Scientist: The target is the transcription regulator TrmB N-terminal domain-containing protein from Heimdallarchaeum.

Target sequence: MPIDRCFTKLPEVVKQGKRCDIFECLFGMKPIQVRIYFYSLKKPRHIIEIASFINRDRTTALRLTNDLIKKGLIKKTAKKLEKGGIKYSYSGVSEKKAKKMLLETLREMEHALNNFIELNWLKLEEEIEEELNEEIIF

Starting minibinder: SSSSLKKELSELIEETKKKIKKVLKSKEMGKEEKKEEIKKILMEGLFKVFEIAMKNPENAEEVFMIFFRALFSMFS

Predicted complex (target, then binder):
């Protein structure tokens, strides 16, 4: 969804208590992927832990986590087991990198915020005028 | 702590609302100038709420929702 469409819908979504796609617009992450990122940021996680945390099967958790690796938000580390095989752990990359992603979308956000302000300007003016009139009367 | 997080979020929300109201009440700014300044204030608020969310990453989406709900009350 384009970022300006997200901002246009946001007041109604928030008012209705619905989940918001703001993270998807800003970071290119589904809400479930936001949970994976922060869960693995706290400490390295095995895929079974991630699957359990998001209440999904292993294949789905791998697909979502691999997409985050492709975006550079999760680092995959391999450890060879003593009896053979490989154990993978998944770690969220630093918050500095996530903040950098937000900064890289700022131009698109600027246009979306301009549209949002234009659409809501009269309501914002009415709210302030009502507040000022209350202060003057008393 | 959870108490510290809620306080920091509440302070950010109130600071952001106060800045917006000050711009709107200004008699020295034209309409388009006010819109540009409010855009800047909202952009700064977004960066700050992101920083707060990183301190409690399991609740990051909720922190953003609280921030936007509080600010959108000014538009409704």
């Amino acid at each position: 969804m384009p970022i300006d469409r997200c901002f246009t819908k946001l007041p109604e979504v928030v008012k209705q208590g619905k989940r918001c796609d703001i993270f998807e617009c800003l970071f290119g992450m589904k809400p479930i992927q936001v949970r994976i990122y922060f869960y693995s940021l706290k400490k390295p996680r095995h895929i079974i832990e991630i699957a359990s945390f998001i209440n999904r099967d292993r294949t789905t958790a791998l697909r979502l986590t691999n997409d985050l690796i492709k975006k550079g938000l999760i680092k995959k580390t391999a450890k060879k087991l003593e009896k053979g095989g490989i154990k993978y752990s998944y770690s969220g990359v630093s918050e500095k990198k996530a903040k950098k992603m937000l900064l890289e979308t700022l131009r698109e956000m600027e246009h979306a915020l301009n549209n949002f302000i234009e659409l809501n300007w009269l309501k914002l003016e009415e709210e302030i005028e009502e507040e000022l009139n209350e202060e003057i009367i008393f | 702590s959870s108490s510290s997080l809620k306080k920091e979020l509440s302070e950010l929300i109130e600071e952001t609302k106060k800045k917006i109201k000050k711009v709107l009440k200004s008699k020295e700014m034209g309409k388009e100038e006010k819109k540009e300044e409010i855009k800047k204030i909202l952009m700064e608020g977004l960066f700050k709420v992101f920083e707060i969310a990183m301190k409690n990453p399991e609740n990051a989406e909720e922190v953003f929702m609280i921030f936007f709900r509080a600010l959108f009350s000014m538009f409704s």

All structures and binding outcomes here are computed rather than measured, so they may be mistaken.

The first trial makes p.Phe50Arg in binder helix 2 and p.Arg69Glu in helix 3. The starting design has no reliable pose, so neither old residue has known partners. Would this variant improve predicted binding?

Colleague: No, it's a setback, and the starting design remains the baseline. The variant can't be placed reliably either, so contacts don't explain why.

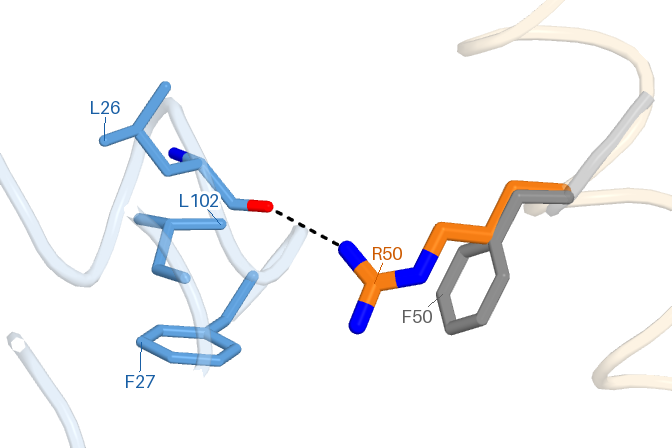
Close-up of p.Phe50Arg with the old binder laid onto the new pose, the old side chain gray, the new one orange, and target Leu26, Phe27 and Leu102 blue. Only one of the repeated predictions is pictured each time, with dashes for its possible hydrogen bonds; the text goes by what most predictions agree on, which may be fewer bonds.

Scientist: How do p.Leu24Phe in helix 1 and p.Phe64Leu in helix 3, also without known partners, change predicted affinity?

Colleague: They probably leave it about the same. The pose stays uncertain, and neither edit is kept.

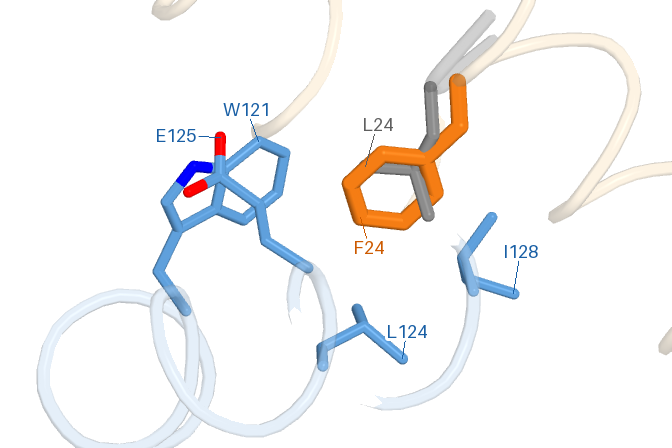
Close-up of p.Leu24Phe with target Trp121, Leu124, Glu125 and Ile128.

Scientist: Tell me if p.Glu61Asp and p.Arg69Met, both in helix 3 of this still unplaced binder, compromise binding.

Colleague: They don't; they're predicted to strengthen it, and both enter the baseline. A definite pose emerges, with binder Asp61 against target Pro31, Val34 and Arg35, forming a salt bridge to that arginine. Binder Met69 meets target Val14. A charge pair and a hydrophobic contact may together anchor the helix, though their contributions can't be separated.

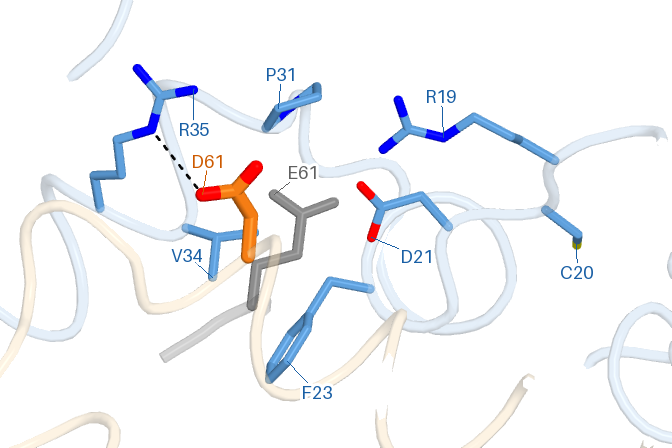
Close-up of p.Glu61Asp with target residues including Arg19, Pro31, Val34 and Arg35.

Scientist: Binder Met65 in helix 3 rests against Arg19 in a target loop. Would swapping the baseline for p.Met65Ser improve our hit?

Colleague: Yes, it's a predicted improvement, and it carries forward. Binder Ser65 hydrogen-bonds to the backbone of target Cys20, and binder Phe72 now reaches that cysteine too. A small hydroxyl side chain probably suits the loop's available backbone better than a long hydrophobic one.

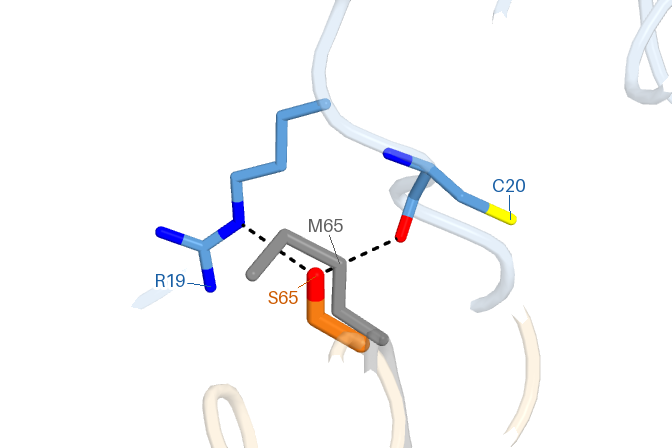
Close-up of p.Met65Ser with target Arg19 and Cys20.

Scientist: In helix 3, binder Asp61 now pairs with target Arg19 and Arg35, while binder Phe68 lies against target Cys20 and Ile22. How do p.Asp61Tyr and p.Phe68Trp change affinity?

Colleague: They're predicted to lower it sharply, so both are dropped. The binder no longer has a dependable pose. Tyrosine can't reproduce the salt bridges, and tryptophan may crowd its site; either could be responsible.

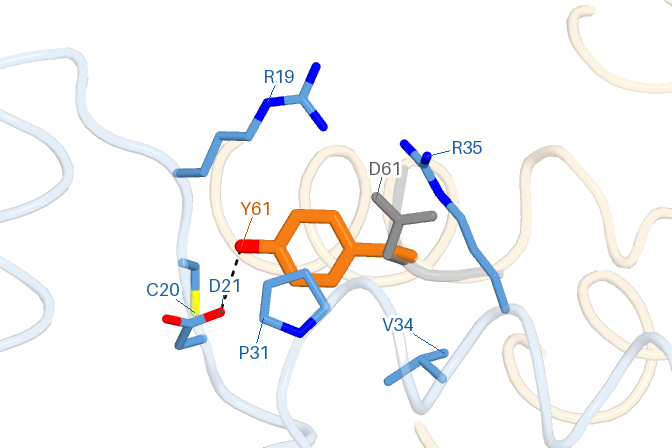
Close-up of p.Asp61Tyr with target residues including Arg19, Pro31, Val34 and Arg35.

Scientist: Binder Phe68 has those same partners, and Phe72, a turn along, touches target Leu10, Val14, Cys20 and Phe116. Tell me if p.Phe68Met with p.Phe72Leu compromises binding.

Colleague: Yes, modelled binding is compromised, and the baseline stands. Binder Met68 shifts to target Leu10, and binder Leu72 meets target Leu10, Pro11 and Phe116. Binder Pro57 also loses target Phe53. Removing both rings may leave the patch around target Cys20 and Ile22 poorly covered.

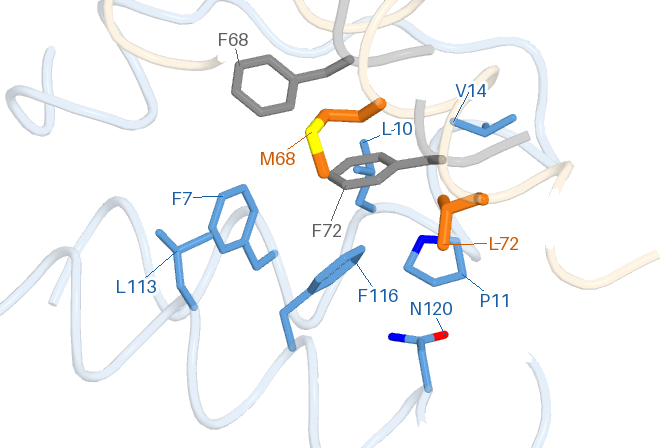
Close-up of p.Phe72Leu and p.Phe68Met with target residues including Leu10, Pro11, Val14 and Phe116.

Scientist: Binder Lys21 in helix 1 touches target Ile128 and pairs with Glu131. Binder Ala53 in helix 2 touches target Phe38. Would p.Lys21Arg with p.Ala53Ile improve our hit?

Colleague: No, it's a large predicted setback, and neither stays. The arginine keeps the salt bridge but not the contact with target Ile128. The isoleucine still meets target Phe38, but binder Phe50, Pro57 and Asp61 lose target Phe38, Phe53 and Val34, respectively. Its branched bulk may prop the surfaces apart, though that edit isn't tested alone.

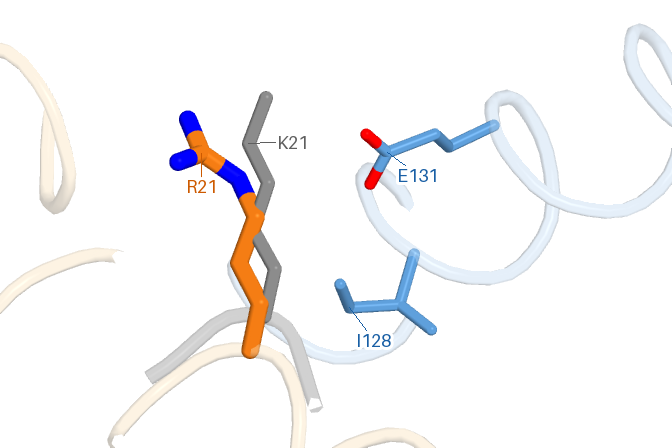
Close-up of p.Lys21Arg with target Ile128 and Glu131.

Scientist: Binder Phe47 in helix 2 contacts target Leu106, and binder Phe64 in helix 3 sits among target Ile22, Phe23 and Phe38. How do p.Phe47Arg and p.Phe64Ala change affinity?

Colleague: Expected affinity falls steeply, so the baseline is unchanged. No trustworthy pose remains. Putting a charge beside a leucine while stripping a ring from a hydrophobic cluster plausibly undermines the interface's core.

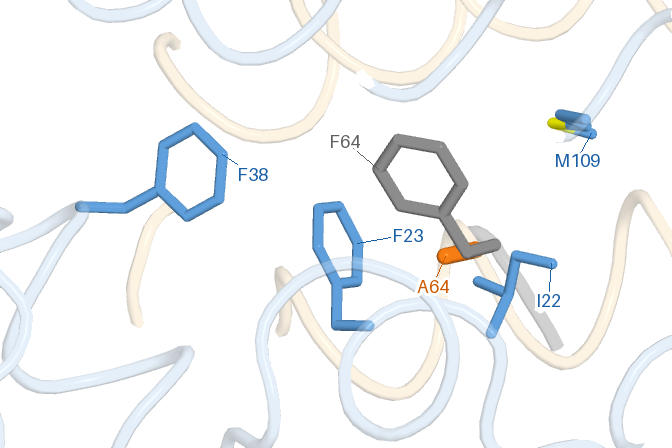
Close-up of p.Phe64Ala with target Ile22, Phe23, Phe38 and Met109.

Scientist: Binder Leu42 in helix 2 touches target Leu113, and Glu58 in a binder loop touches target Phe53. Tell me if p.Leu42Val with p.Glu58His compromises binding.

Colleague: Yes, predicted binding weakens, and both are discarded. The histidine still meets target Phe53, but the valine has no lasting partner, perhaps because it's too short. Although binder Lys39 picks up target Leu113, binder Phe50 and Phe72 lose target Leu102 and Cys20, respectively.

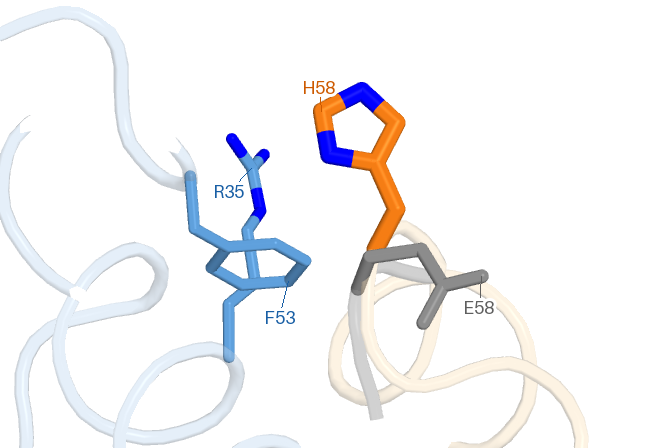
Close-up of p.Glu58His with target Arg35 and Phe53.

Scientist: In helix 2, binder Lys35 contacts target Ile117 and Trp121 and pairs with Glu118, while binder Lys39 only grazes target Glu110, Asn114 and Ile117. Binder Phe72 still occupies its hydrophobic patch. Would p.Lys35Phe, p.Lys39Phe and p.Phe72Leu together improve our hit?

Colleague: Yes, the prediction is an improvement, and all three are kept. Binder Phe35 lies against target Asn114, Ile117 and Trp121, and binder Phe39 against target Leu103, Leu106 and Arg107. Binder Leu72 retains target Leu10, Val14 and Phe116, while binder Glu36 gains a salt bridge to target Arg107. The rings probably cover this largely hydrophobic helix face better than lysines. Since p.Phe72Leu also appears in a setback, its own effect is unclear.

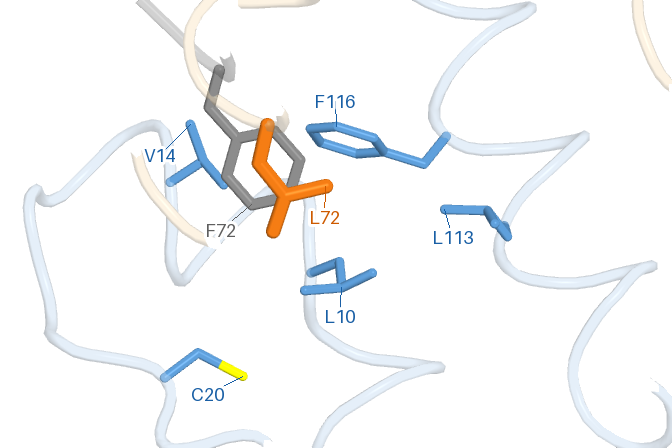
Close-up of p.Phe72Leu with target Leu10, Val14, Cys20, Leu113 and Phe116.

Scientist: Also in helix 2, binder Lys34 touches target Trp121, and binder Glu36 pairs with target Arg107 but sits near the target's like-charged Glu110. How do p.Lys34Gln and p.Glu36Ala change affinity?

Colleague: They're expected to lower it, so neither is adopted. The glutamine keeps target Trp121, but the alanine makes no stable contact, and binder Phe75 loses a backbone hydrogen bond to target Asn120. The salt bridge may be worth more than relief from the nearby repulsion.

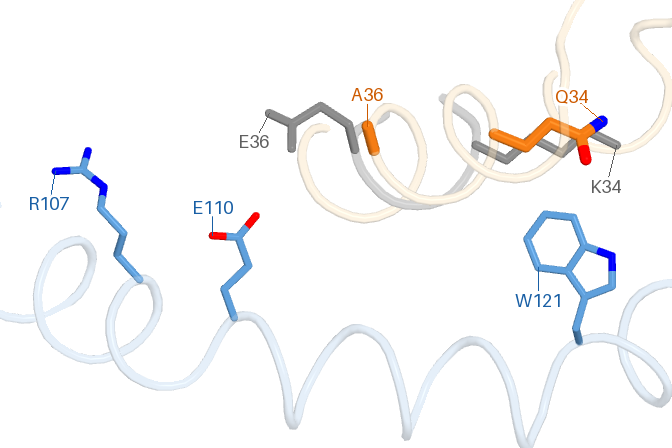
Close-up of p.Lys34Gln and p.Glu36Ala with target Arg107, Glu110 and Trp121.

Scientist: In helix 3, binder Glu62 just brushes target Arg19, and binder Leu72 contacts target Leu10, Val14 and Phe116. Tell me if p.Glu62Ile with p.Leu72Tyr compromises binding.

Colleague: Yes, severely in the prediction, and the baseline holds. The isoleucine rests on target Arg19, while the tyrosine trades target Phe116 for Pro11. Among other shifts, binder Phe64 loses target Ile22. Tyrosine's hydroxyl may suit this hydrophobic patch poorly, and removing an acid near an arginine could also cost something.

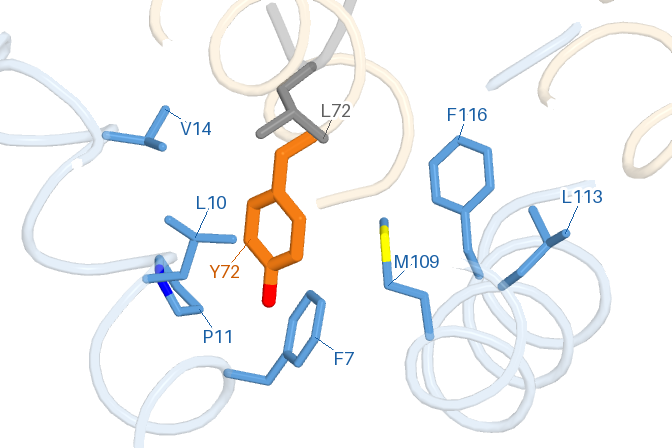
Close-up of p.Leu72Tyr with target residues including Leu10, Pro11, Val14 and Phe116.

Scientist: In helix 2, binder Lys31 forms a salt bridge with target Glu118, and binder Phe35 covers target Asn114, Ile117 and Trp121. Would p.Lys31Leu with p.Phe35Trp improve our hit?

Colleague: No, it's a computed setback, and both are left out. The leucine reaches target Trp121 but gives up the salt bridge, while the tryptophan keeps only target Ile117. Binder Ser76 also loses its hold on target Val14 and Lys123. The lost charge pair and a poorer fit of the larger ring may both matter.

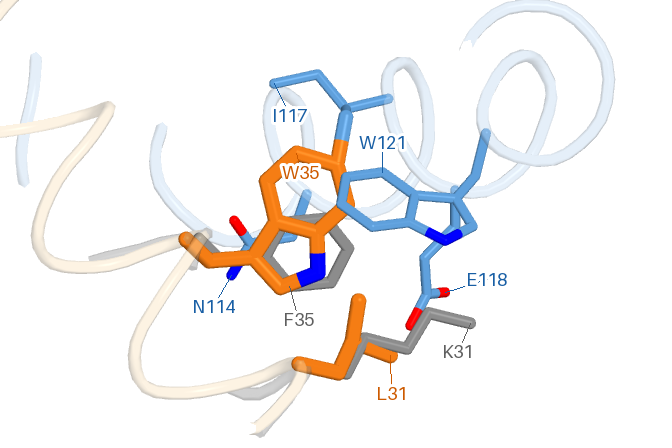
Close-up of p.Phe35Trp and p.Lys31Leu with target Asn114, Ile117, Glu118 and Trp121.

Scientist: Further along helix 2, binder Met43 touches target Leu102, Leu103 and Leu106, and binder Phe47 touches target Lys99 and Leu102. How do p.Met43Glu and p.Phe47Leu change affinity?

Colleague: They're predicted to raise it, and both join the baseline. Binder Glu43 keeps target Leu103 and adds a salt bridge to Arg107, while binder Leu47 meets target Lys99 and Leu103. Farther off, binder Lys25 pairs with target Glu135. Glutamate may suit this border of the hydrophobic face because its carbons can touch leucine while its charge reaches arginine, but the credit belongs to the pair of edits.

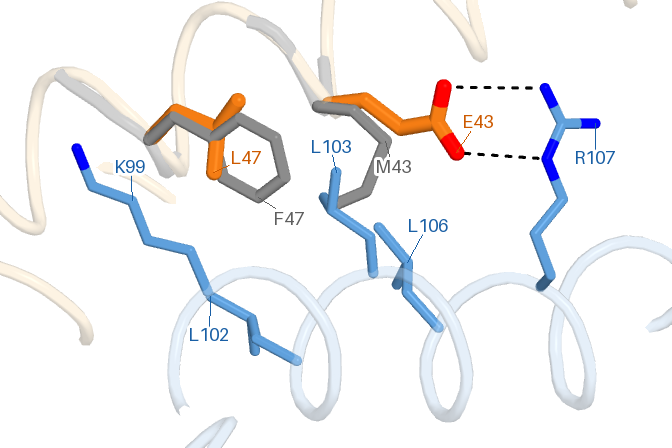
Close-up of p.Met43Glu and p.Phe47Leu with target Lys99, Leu102, Leu103, Leu106 and Arg107.

Scientist: On that same helix, binder Phe39 now spans target Leu106, Arg107, Glu110 and Leu113, and binder Ala53 still touches target Phe38. Tell me if p.Phe39Met with p.Ala53Glu compromises binding.

Colleague: Yes, predicted binding suffers badly, and neither is retained. The pose becomes too uncertain to read. Losing a broad ring could hurt, as could pushing a larger, charged side chain against target Phe38.

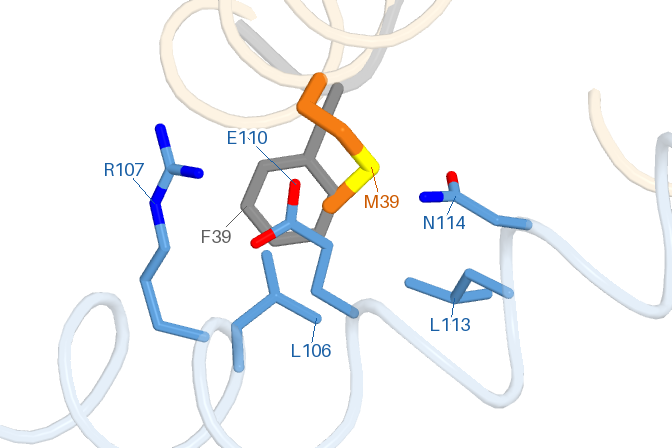
Close-up of p.Phe39Met, with the variant laid onto the earlier design's pose, showing target Leu106, Arg107, Glu110, Leu113 and Asn114.

Scientist: Binder Met54 in helix 2 contacts target Phe38, Leu41 and Glu95, while binder Leu71 in helix 3 has no consistent partner. Would p.Met54Val with p.Leu71Phe improve our hit?

Colleague: Yes, it's a modelled improvement, and both carry forward. The valine keeps target Phe38 and Glu95, and the phenylalanine reaches target Leu113. Binder Leu24 regains target Leu124, although binder Phe50, Phe75 and Ser76 give up some contact. The new hydrophobic packing may outweigh those losses.

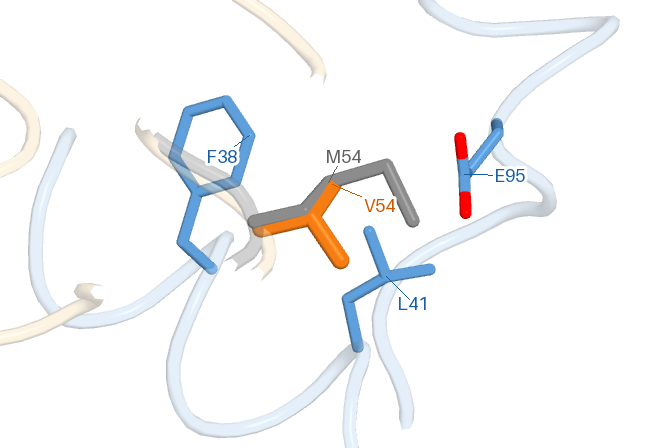
Close-up of p.Met54Val with target Phe38, Leu41 and Glu95.

Scientist: Which design comes out best overall?

Colleague: This one, with a confident modelled interface and far better predicted binding than the start. It carries p.Lys35Phe, p.Lys39Phe, p.Met43Glu, p.Phe47Leu, p.Met54Val, p.Glu61Asp, p.Met65Ser, p.Arg69Met, p.Leu71Phe and p.Phe72Leu.

Final sequence: SSSSLKKELSELIEETKKKIKKVLKSKEMGKEEKFEEIFKILEEGLLKVFEIAVKNPENADEVFSIFFMAFLSMFS

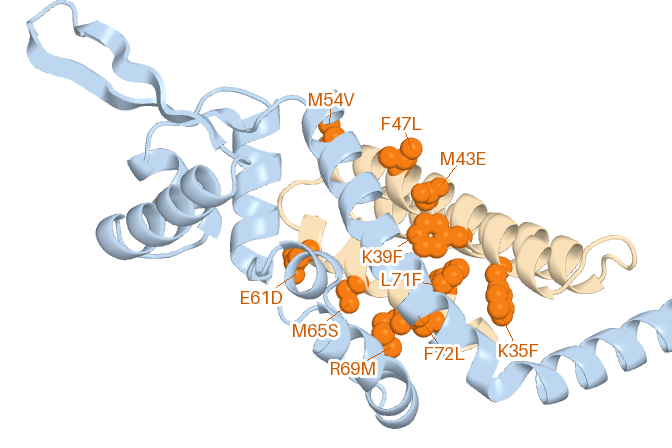
The whole final complex, with the target pale blue, the binder pale orange and side chains that differ from the start as orange spheres.

Scientist: What does this target want from a binder?

Colleague: The predictions favor a broad hydrophobic face on binder helices 2 and 3. Binder Phe35 and Phe39 cover the target helix from Leu106 to Trp121, with binder Phe71 joining at target Leu113. Binder Phe50 and Phe64 meet target Phe38, and binder Phe68 covers target Cys20 and Ile22. Nonpolar Met69 and Leu72 on the binder suit the patch around target Val14.

Around that core, they favor matched polar groups: binder Asp61 for target Arg19 and Arg35, binder Glu36 and Glu43 for target Arg107, and binder Lys21, Lys25 and Lys31 for the target's glutamates. Small, polar Ser65 on the binder, bonding to the target's Cys20 backbone, is the only gain traced to a single edit.

The warnings are less certain because those edits come in pairs. The predictions disfavor enlarging binder Ala53, shortening Leu42, or removing the binder's salt bridges or core rings. They also argue against tryptophan at binder positions 35 and 68, and tyrosine at 61 and 72.